# Reading an antibody interface on a DUF1653 protein

The antibody Fv in this study covers a mixed surface of a DUF1653 domain-containing protein: a loop bearing a phenylalanine and a lysine, a short helix, and a stretch of strand with exposed backbone and hydrophobic side chains. All structures and effects described here come from computational prediction and evaluation of the interface, and none is measured.

Target sequence: MIKIGKYQHFKGNYYEVLYLAKHSETEELLVVYRCEKDGSIWVRPFEMFFQKVMHNGELKDRFKYIS

Starting Fv: VH: EVQLVESGGGLIQPGGSLRLSCAASGLTVSSNDMHWVRQAPGKGLEWVSVLWSNGNTYYADSVKGRFTISRNNSKNTLYLQMNSLRAEDTAIYYCARESPPGLDSWGQGTLVTVSS VL: DIQMTQSPSSVSASVGDRVTITCRASQGISTNLAWYQQKPGKAPQLLIYAAKYLHSGVPPRFSGSGSGTDFTLTITSLQPEDFASYYCQQSFDVDPLTFGGGTKVEIK

A model of the two together, with the target as the first chain:
């Protein structure tokens, strides 16, 4: 289960997760989200959205749930 | 359509300085993570520097202290100030925009030759 | 830094052949890997992101697979326009980003 709402990307920008969707051909789960800065709508595979990255030797959430 | 056009390359002596420009259209430089990547003649790709949209900068160890990445938002232009140039800095320099999955837009590059 | 090792360094193949290029990371990078195509005299172009997703406009004869340390780019039916060098690049460690050494694909 995914939390719908506000997330912060590890580079600092804010996004709002709007929906989970399914790719019609592959059935892969996709996260549908809005950039708060300019209102643009983006789609990213569920596993990429919730991956960790490394910076300065630290693991960080790519997108961290805020509220 | 995104376009990135590099300029400012040329022939320079070791120890010299050069500033590269990357004029952007179809994207806003200040809203994107922007990179410099170089390629020595006949060699592979080498990451040089990034300027994140939030203003943070990072550099490859080979150029730290000598190169400075910056931007001018009103001109929608990315820069690479290169000081204390060495023969091993000879390369084609590309600017590129990072979409979160990868470097999805590249300029055509500008050649920097550092030679006596 | 995460080192990316590509093999082979070059390959000669005929039109219609299946070509496989491998990329190995010095530590686990999950699926944080991109592939680039660079034709002679041109800038690189993004081919595949996140190990397996085709960038917009990339023909379906290209595919990517792998996770962790071992990754593969496959061209299932080589075409004359696929004569190029191919580079992998990790983005798990965001500073520095690192590229593989490249693979030159030559068409017989």
């Amino acid at each position: 289960m995914i939390k719908i709402g506000k997330y912060q990307h590890f580079k600092g920008n804010y996004y709002e997760v709007l929906y989970l969707a399914k790719h019609s051909e592959t059935e892969e789960l996709l996260v549908v989200y809005r950039c708060e800065k300019d209102g643009s709508i983006w789609v990213r595979p569920f596993e990429m959205f919730f991956q960790k990255v490394m910076h300065n030797g630290e693991l960080k959430d790519r997108f961290k749930y805020i509220s | 359509e995104v376009q990135l056009v590099e300029s400012g390359g040329g022939l320079i002596q070791p120890g010299g300085s050069l500033r590269l420009s990357c004029a952007a259209s179809g994207l806003t430089v200040s809203s994107n993570d922007m990179h410099w990547v170089r390629q020595a003649p006949g060699k592979g790709l080498e990451w040089v520097s990034v300027l994140w949209s939030n203003g943070n900068t990072y550099y490859a160890d080979s150029v730290k202290g000598r190169f400075t990445i910056s931007r001018n938002n009103s001109k929608n232009t990315l820069y690479l100030q290169m000081n204390s140039l060495r023969a091993e800095d000879t390369a084609i320099y590309y600017c590129a925009r990072e979409s979160p999955p990868g470097l999805d837009s590249w300029g055509q590059g500008t050649l920097v030759t550092v030679s006596s | 830094d995460i080192q990316m090792t590509q093999s082979p360094s070059s390959v000669s193949a005929s039109v219609g052949d299946r070509v496989t290029i491998t990329c190995r990371a010095s530590q686990g990078i999950s699926t944080n890997l991109a592939w680039y195509q660079q034709k002679p005299g041109k800038a690189p172009q993004l081919l595949i992101y996140a190990a397996k997703y085709l960038h917009s406009g990339v023909p379906p004869r290209f595919s990517g697979s792998g996770s962790g340390t071992d990754f593969t780019l496959t061209i299932t039916s080589l075409q004359p326009e696929d004569f190029a060098s191919y580079y992998c690049q990790q983005s798990f460690d965001v500073d520095p980003l690192t590229f593989g050494g490249g693979t030159k694909v030559e068409i017989k």

HC and LC mark the antibody's heavy and light chains. Numbering runs sequentially along each chain rather than following an antibody scheme.

At the start, HC D33, W52, N54 and E98 gather around target K11. LC CDR-L2 lies over target E28, P45, E47 and M48, while CDR-L3 runs along target V53 to H55. Each variant is compared with the parent, the best design up to that point.

## The light-chain rim and the K11 loop

With LC Y53H, computed binding stays about the same. The tyrosine in CDR-L2 hydrogen-bonds to target E28 and rests against E28, P45 and M48. The smaller histidine keeps the hydrogen bond and the P45 contact, which suggests that the rest of the packing contributes little. The parent is retained.

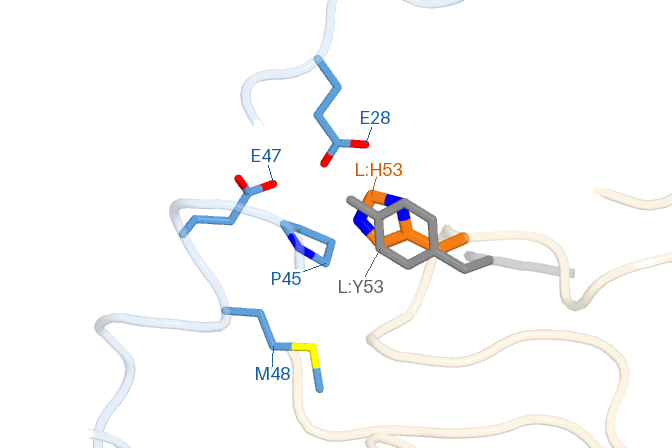
LC Y53H beside target E28, P45, E47 and M48, with the old side chain in gray, the new one in orange and target residues in blue. Only one of the repeated predictions is pictured each time, with dashes for its possible hydrogen bonds; the text follows the consensus of the predictions, so the two can differ.

The next variant combines HC T28S with LC S30G, and computed binding goes up. HC position 28 has no lasting contact with the target as either residue, and the glycine in CDR-L1 gives up the serine's hydrogen bond to target Q51. The contacts do not explain the gain, and neither replacement can be credited alone. Both enter the new parent.

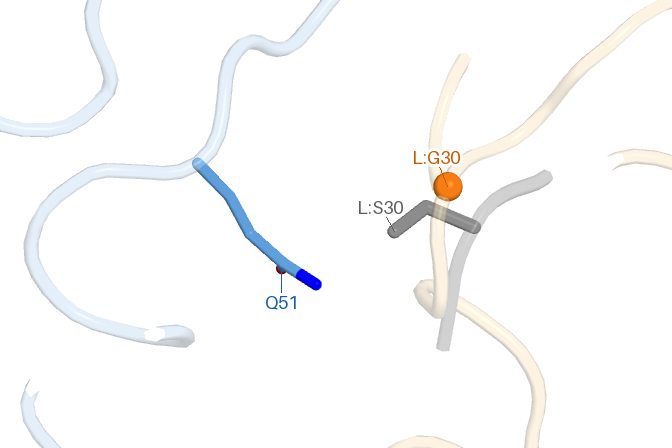
LC S30G with target Q51.

Pairing HC D33S with LC D93R sends computed binding down. In CDR-H1, the aspartate's salt bridge to target K11 becomes a hydrogen bond from a neutral serine. The arginine in CDR-L3 lies against target M54, as the aspartate does. New contacts from HC S53 to target N13 and from HC P101 to target R44 do not compensate. Losing a countercharge for K11 is a plausible cause, but the charge reversal at LC 93 may also matter. The pair is dropped.

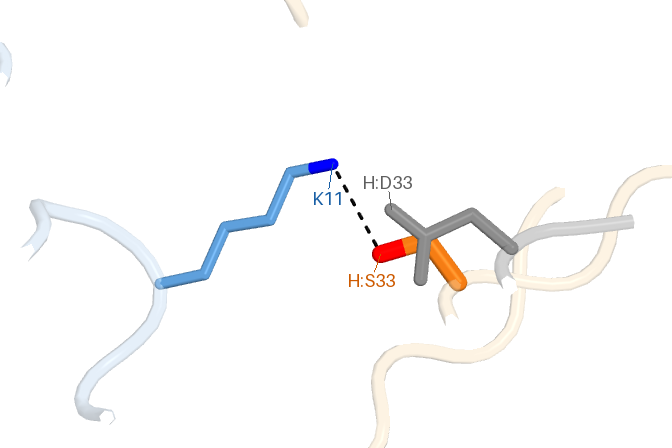
HC D33S with target K11.

## The central loops and their neighbours

For LC F92W with LC D93N, computed binding goes down sharply. In the parent, LC F92 nestles against target K52, V53, M54 and L59 and forms a backbone-to-backbone hydrogen bond with M54, which LC D93 also touches. The variant cannot be placed reliably on the target, so there are no new contacts to read. Tryptophan may be too bulky here, though its effect cannot be separated from the asparagine's. The parent stands.

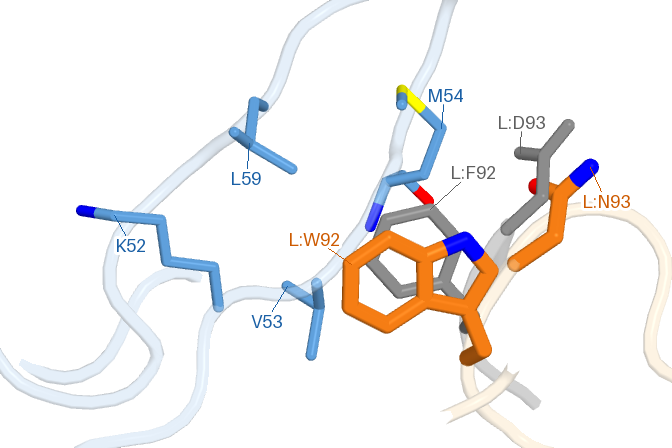
LC F92W and D93N with target K52, V53, M54 and L59.

Computed binding goes up with HC P101S alone. The proline in CDR-H3 touches target M48, whereas the serine makes no persistent contact, and LC Y53 also loses touch with M48. In exchange, HC P100 settles against target W42 and LC T31 gains a backbone hydrogen bond to target Q51. Proline restricts the backbone, so removing one of two adjacent prolines may let the loop sit more comfortably. This variant becomes the parent.

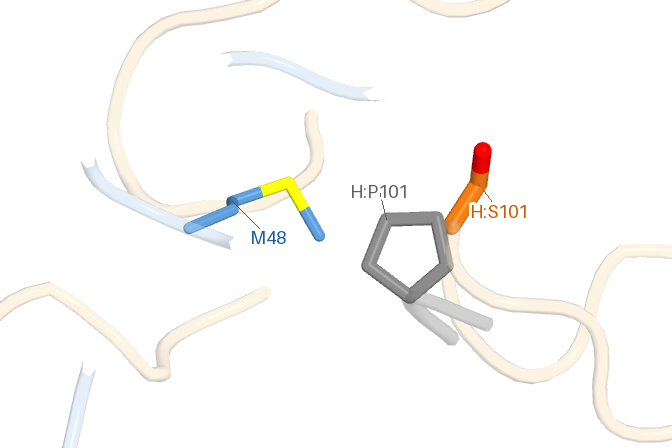
HC P101S with target M48.

HC W52K makes computed binding go down steeply. The tryptophan in CDR-H2 lies against target F10, K11 and H55, bridging the loop and the strand, and with lysine the prediction finds no dependable arrangement of the complex. A flexible, charged chain probably cannot stand in for that broad aromatic face, and it brings a positive charge near K11. The tryptophan stays.

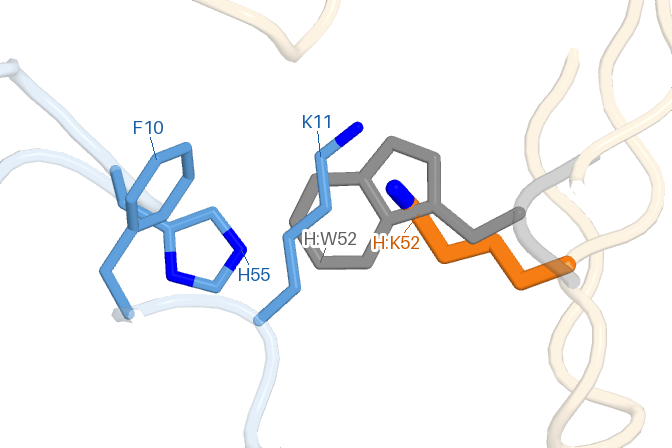
HC W52K with target F10, K11 and H55.

When HC S53P accompanies LC D93Y, computed binding again goes down by a large margin. The serine only grazes target N13, and the proline has no stable contact. The tyrosine still meets target M54, but HC Y58 leaves target H55, and LC T31 and N32 lose hydrogen bonds to target Q51. These scattered losses suggest a shifted fit, which could stem from a stiffened CDR-H2, a bulkier CDR-L3 or both. Neither replacement is kept.

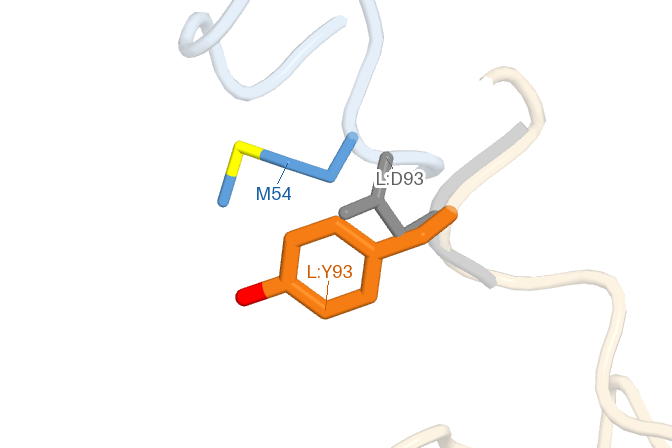
LC D93Y with target M54.

With HC W52E and LC D93L together, computed binding goes far down. No trustworthy complex emerges to replace the parent's, in which the tryptophan covers target F10, K11 and H55 and the aspartate touches target M54. Glutamate could in principle attract K11, but like lysine it lacks a ring. This fits a need for aromatic packing at HC 52, although the leucine may share the blame. The variant is set aside.

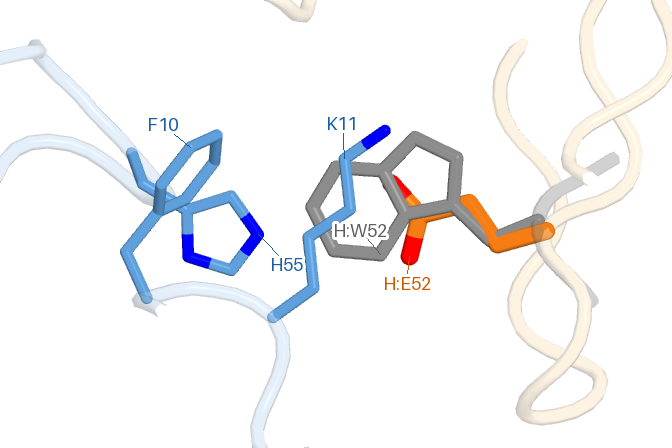
HC W52E with target F10, K11 and H55.

On its own, LC D93L makes computed binding go down, though less severely. Leucine keeps the contact with target M54, and LC N32 gains a hydrogen bond to the backbone of target K52. However, HC Y58 loses target H55 and LC T31 loses a hydrogen bond to target Q51. A hydrophobic residue looks like a natural partner for methionine, yet the aspartate may do more by supporting the loop's shape or charge balance, and it is retained. The milder drop also suggests that HC W52E adds to the previous variant's loss.

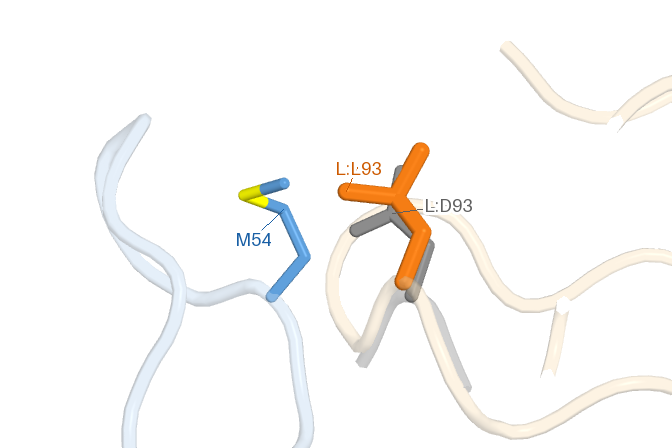
LC D93L with target M54.

## Charges and packing across the site

LC K52R leaves computed binding essentially unchanged. The lysine in CDR-L2 forms a salt bridge with target E47, and arginine reaches both E47 and E28. LC N32 also picks up a hydrogen bond to the backbone of target K52. Salt bridges near an interface's edge compete with water, which may be why the added pairing brings no clear benefit. The parent keeps its lysine.

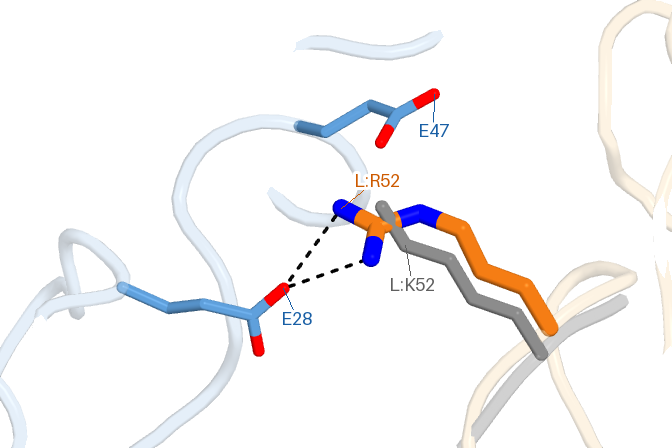
LC K52R with target E28 and E47.

Combining LC I29L with LC F92V drives computed binding down heavily. LC position 29 just brushes target Q51 as either residue. Valine preserves the backbone hydrogen bond to target M54 but loses the phenylalanine's packing against target K52, V53, M54 and L59. LC T31 also loses its hydrogen bonds to Q51, while HC D33 gains packing against target K11. The uncovered hydrophobic patch is the likeliest cause, although the leucine could disturb CDR-L1. Both replacements are discarded.

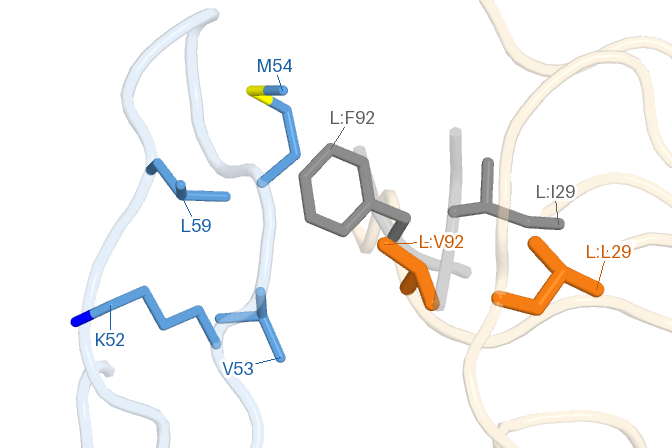
LC F92V and I29L with target K52, V53, M54 and L59.

In the variant carrying HC S53D and LC P96K, computed binding goes up. Where the serine skims target N13, the aspartate forms a salt bridge with target K11, while HC E98 gives up its own. LC position 96 has no sustained contact before or after, but nearby LC V94 now meets target V53 and LC D95 hydrogen-bonds to target H55. LC N32 bonds to the backbone of target K52, and HC Y58 leaves H55.

A better-placed carboxylate and a CDR-L3 freed from a proline are both reasonable explanations, and this variant cannot separate them. The pair is carried into the new parent.

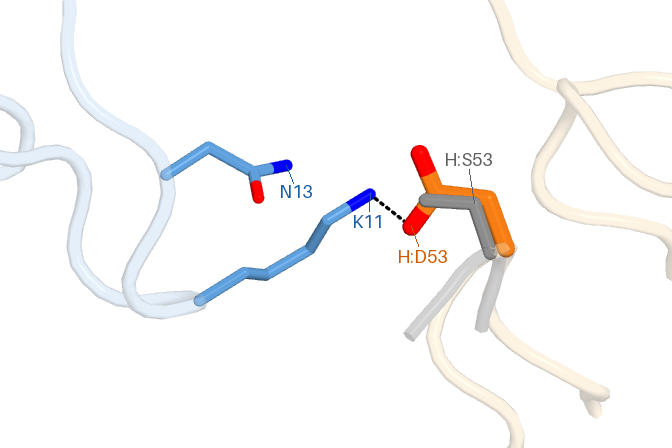
HC S53D with target K11 and N13.

## Around the edges of the interface

HC N56D together with LC S91K holds computed binding about level. Neither the CDR-H2 position nor the CDR-L3 position engages the target consistently, before or after. The new charges apparently find no partner across the interface, and the parent is unchanged.

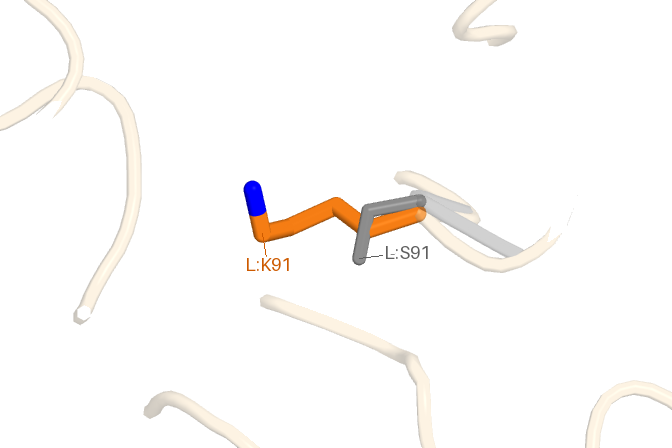
LC S91K, with no target residue near enough to be drawn.

Computed binding hardly moves with LC Y53F. Without the hydroxyl, the hydrogen bond to target E28 disappears, but the ring still rests on target E28 and P45. LC Y49 and A50 also lose contact with target M48. Together with the histidine variant, this suggests that the position accepts different rings and does not depend on the hydrogen bond. Tyrosine remains in the parent.

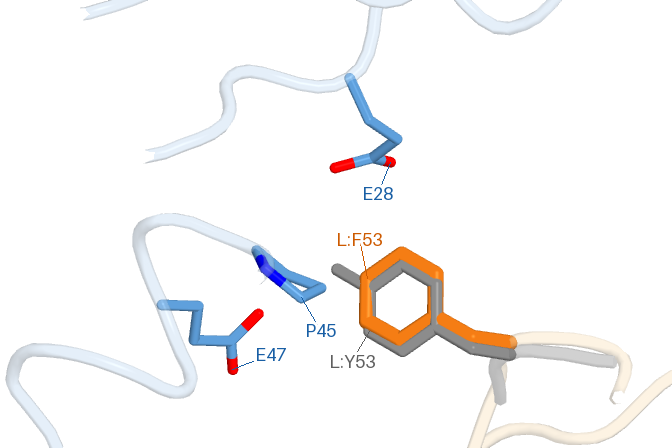
LC Y53F with target E28, P45 and E47.

For HC N56D paired with LC H55Y, computed binding is much the same as the parent's. Neither the old nor the new side chains maintain contact with the target, including the one at LC 55 in CDR-L2. That is consistent with the lack of effect, and neither replacement is adopted.

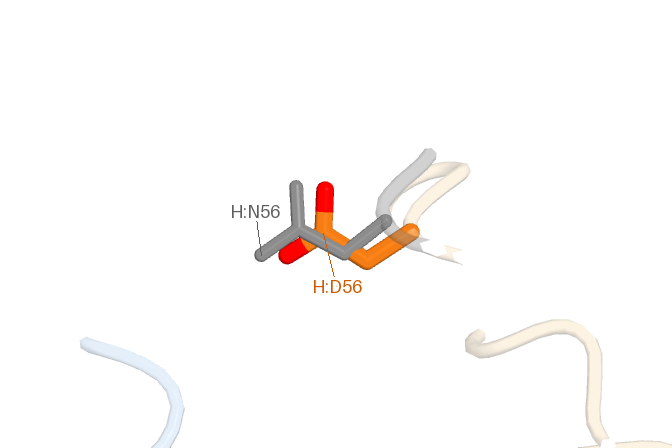
HC N56D, with no target residue within drawing range.

## What this target wants from a binder

The best design overall carries HC T28S, S53D and P101S with LC S30G and P96K. Its computed binding is far above that of the starting Fv, and its interface is predicted with confidence.

Final Fv: VH: EVQLVESGGGLIQPGGSLRLSCAASGLSVSSNDMHWVRQAPGKGLEWVSVLWDNGNTYYADSVKGRFTISRNNSKNTLYLQMNSLRAEDTAIYYCARESPSGLDSWGQGTLVTVSS VL: DIQMTQSPSSVSASVGDRVTITCRASQGIGTNLAWYQQKPGKAPQLLIYAAKYLHSGVPPRFSGSGSGTDFTLTITSLQPEDFASYYCQQSFDVDKLTFGGGTKVEIK

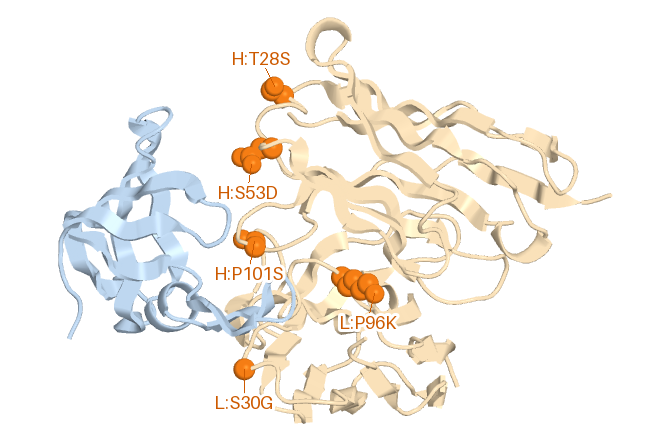
The whole final complex, with the target in pale blue, the binder in pale orange and side chains that differ from the start as orange spheres.

The predictions favor an interface built on aromatic anchors. Tryptophan at HC 52 covers target F10, K11 and H55, and phenylalanine at LC 92 covers target K52, V53, M54 and L59. Every variant that replaces either one loses heavily in computed binding, though only HC W52K does so in isolation.

Around these anchors, the models favor acidic side chains at HC 33 and 53 for target K11, with HC N54 bonding to its backbone. Along the strand, they favor a CDR-L3 that pairs its backbone with target M54, keeps aspartate at LC 93 and reaches target H55 through LC V94 and D95. Polar LC T31 and N32 engage target Q51. Serine is preferred to proline at HC 101, while CDR-L2 tolerates either lysine or arginine at LC 52 and several rings at LC 53.

The predictions argue against putting a charge in place of HC W52, resizing LC F92, or making LC 93 hydrophobic just because it touches a methionine. They also give little reward for extra salt bridges at the rim or for new charges that have no partner on the target.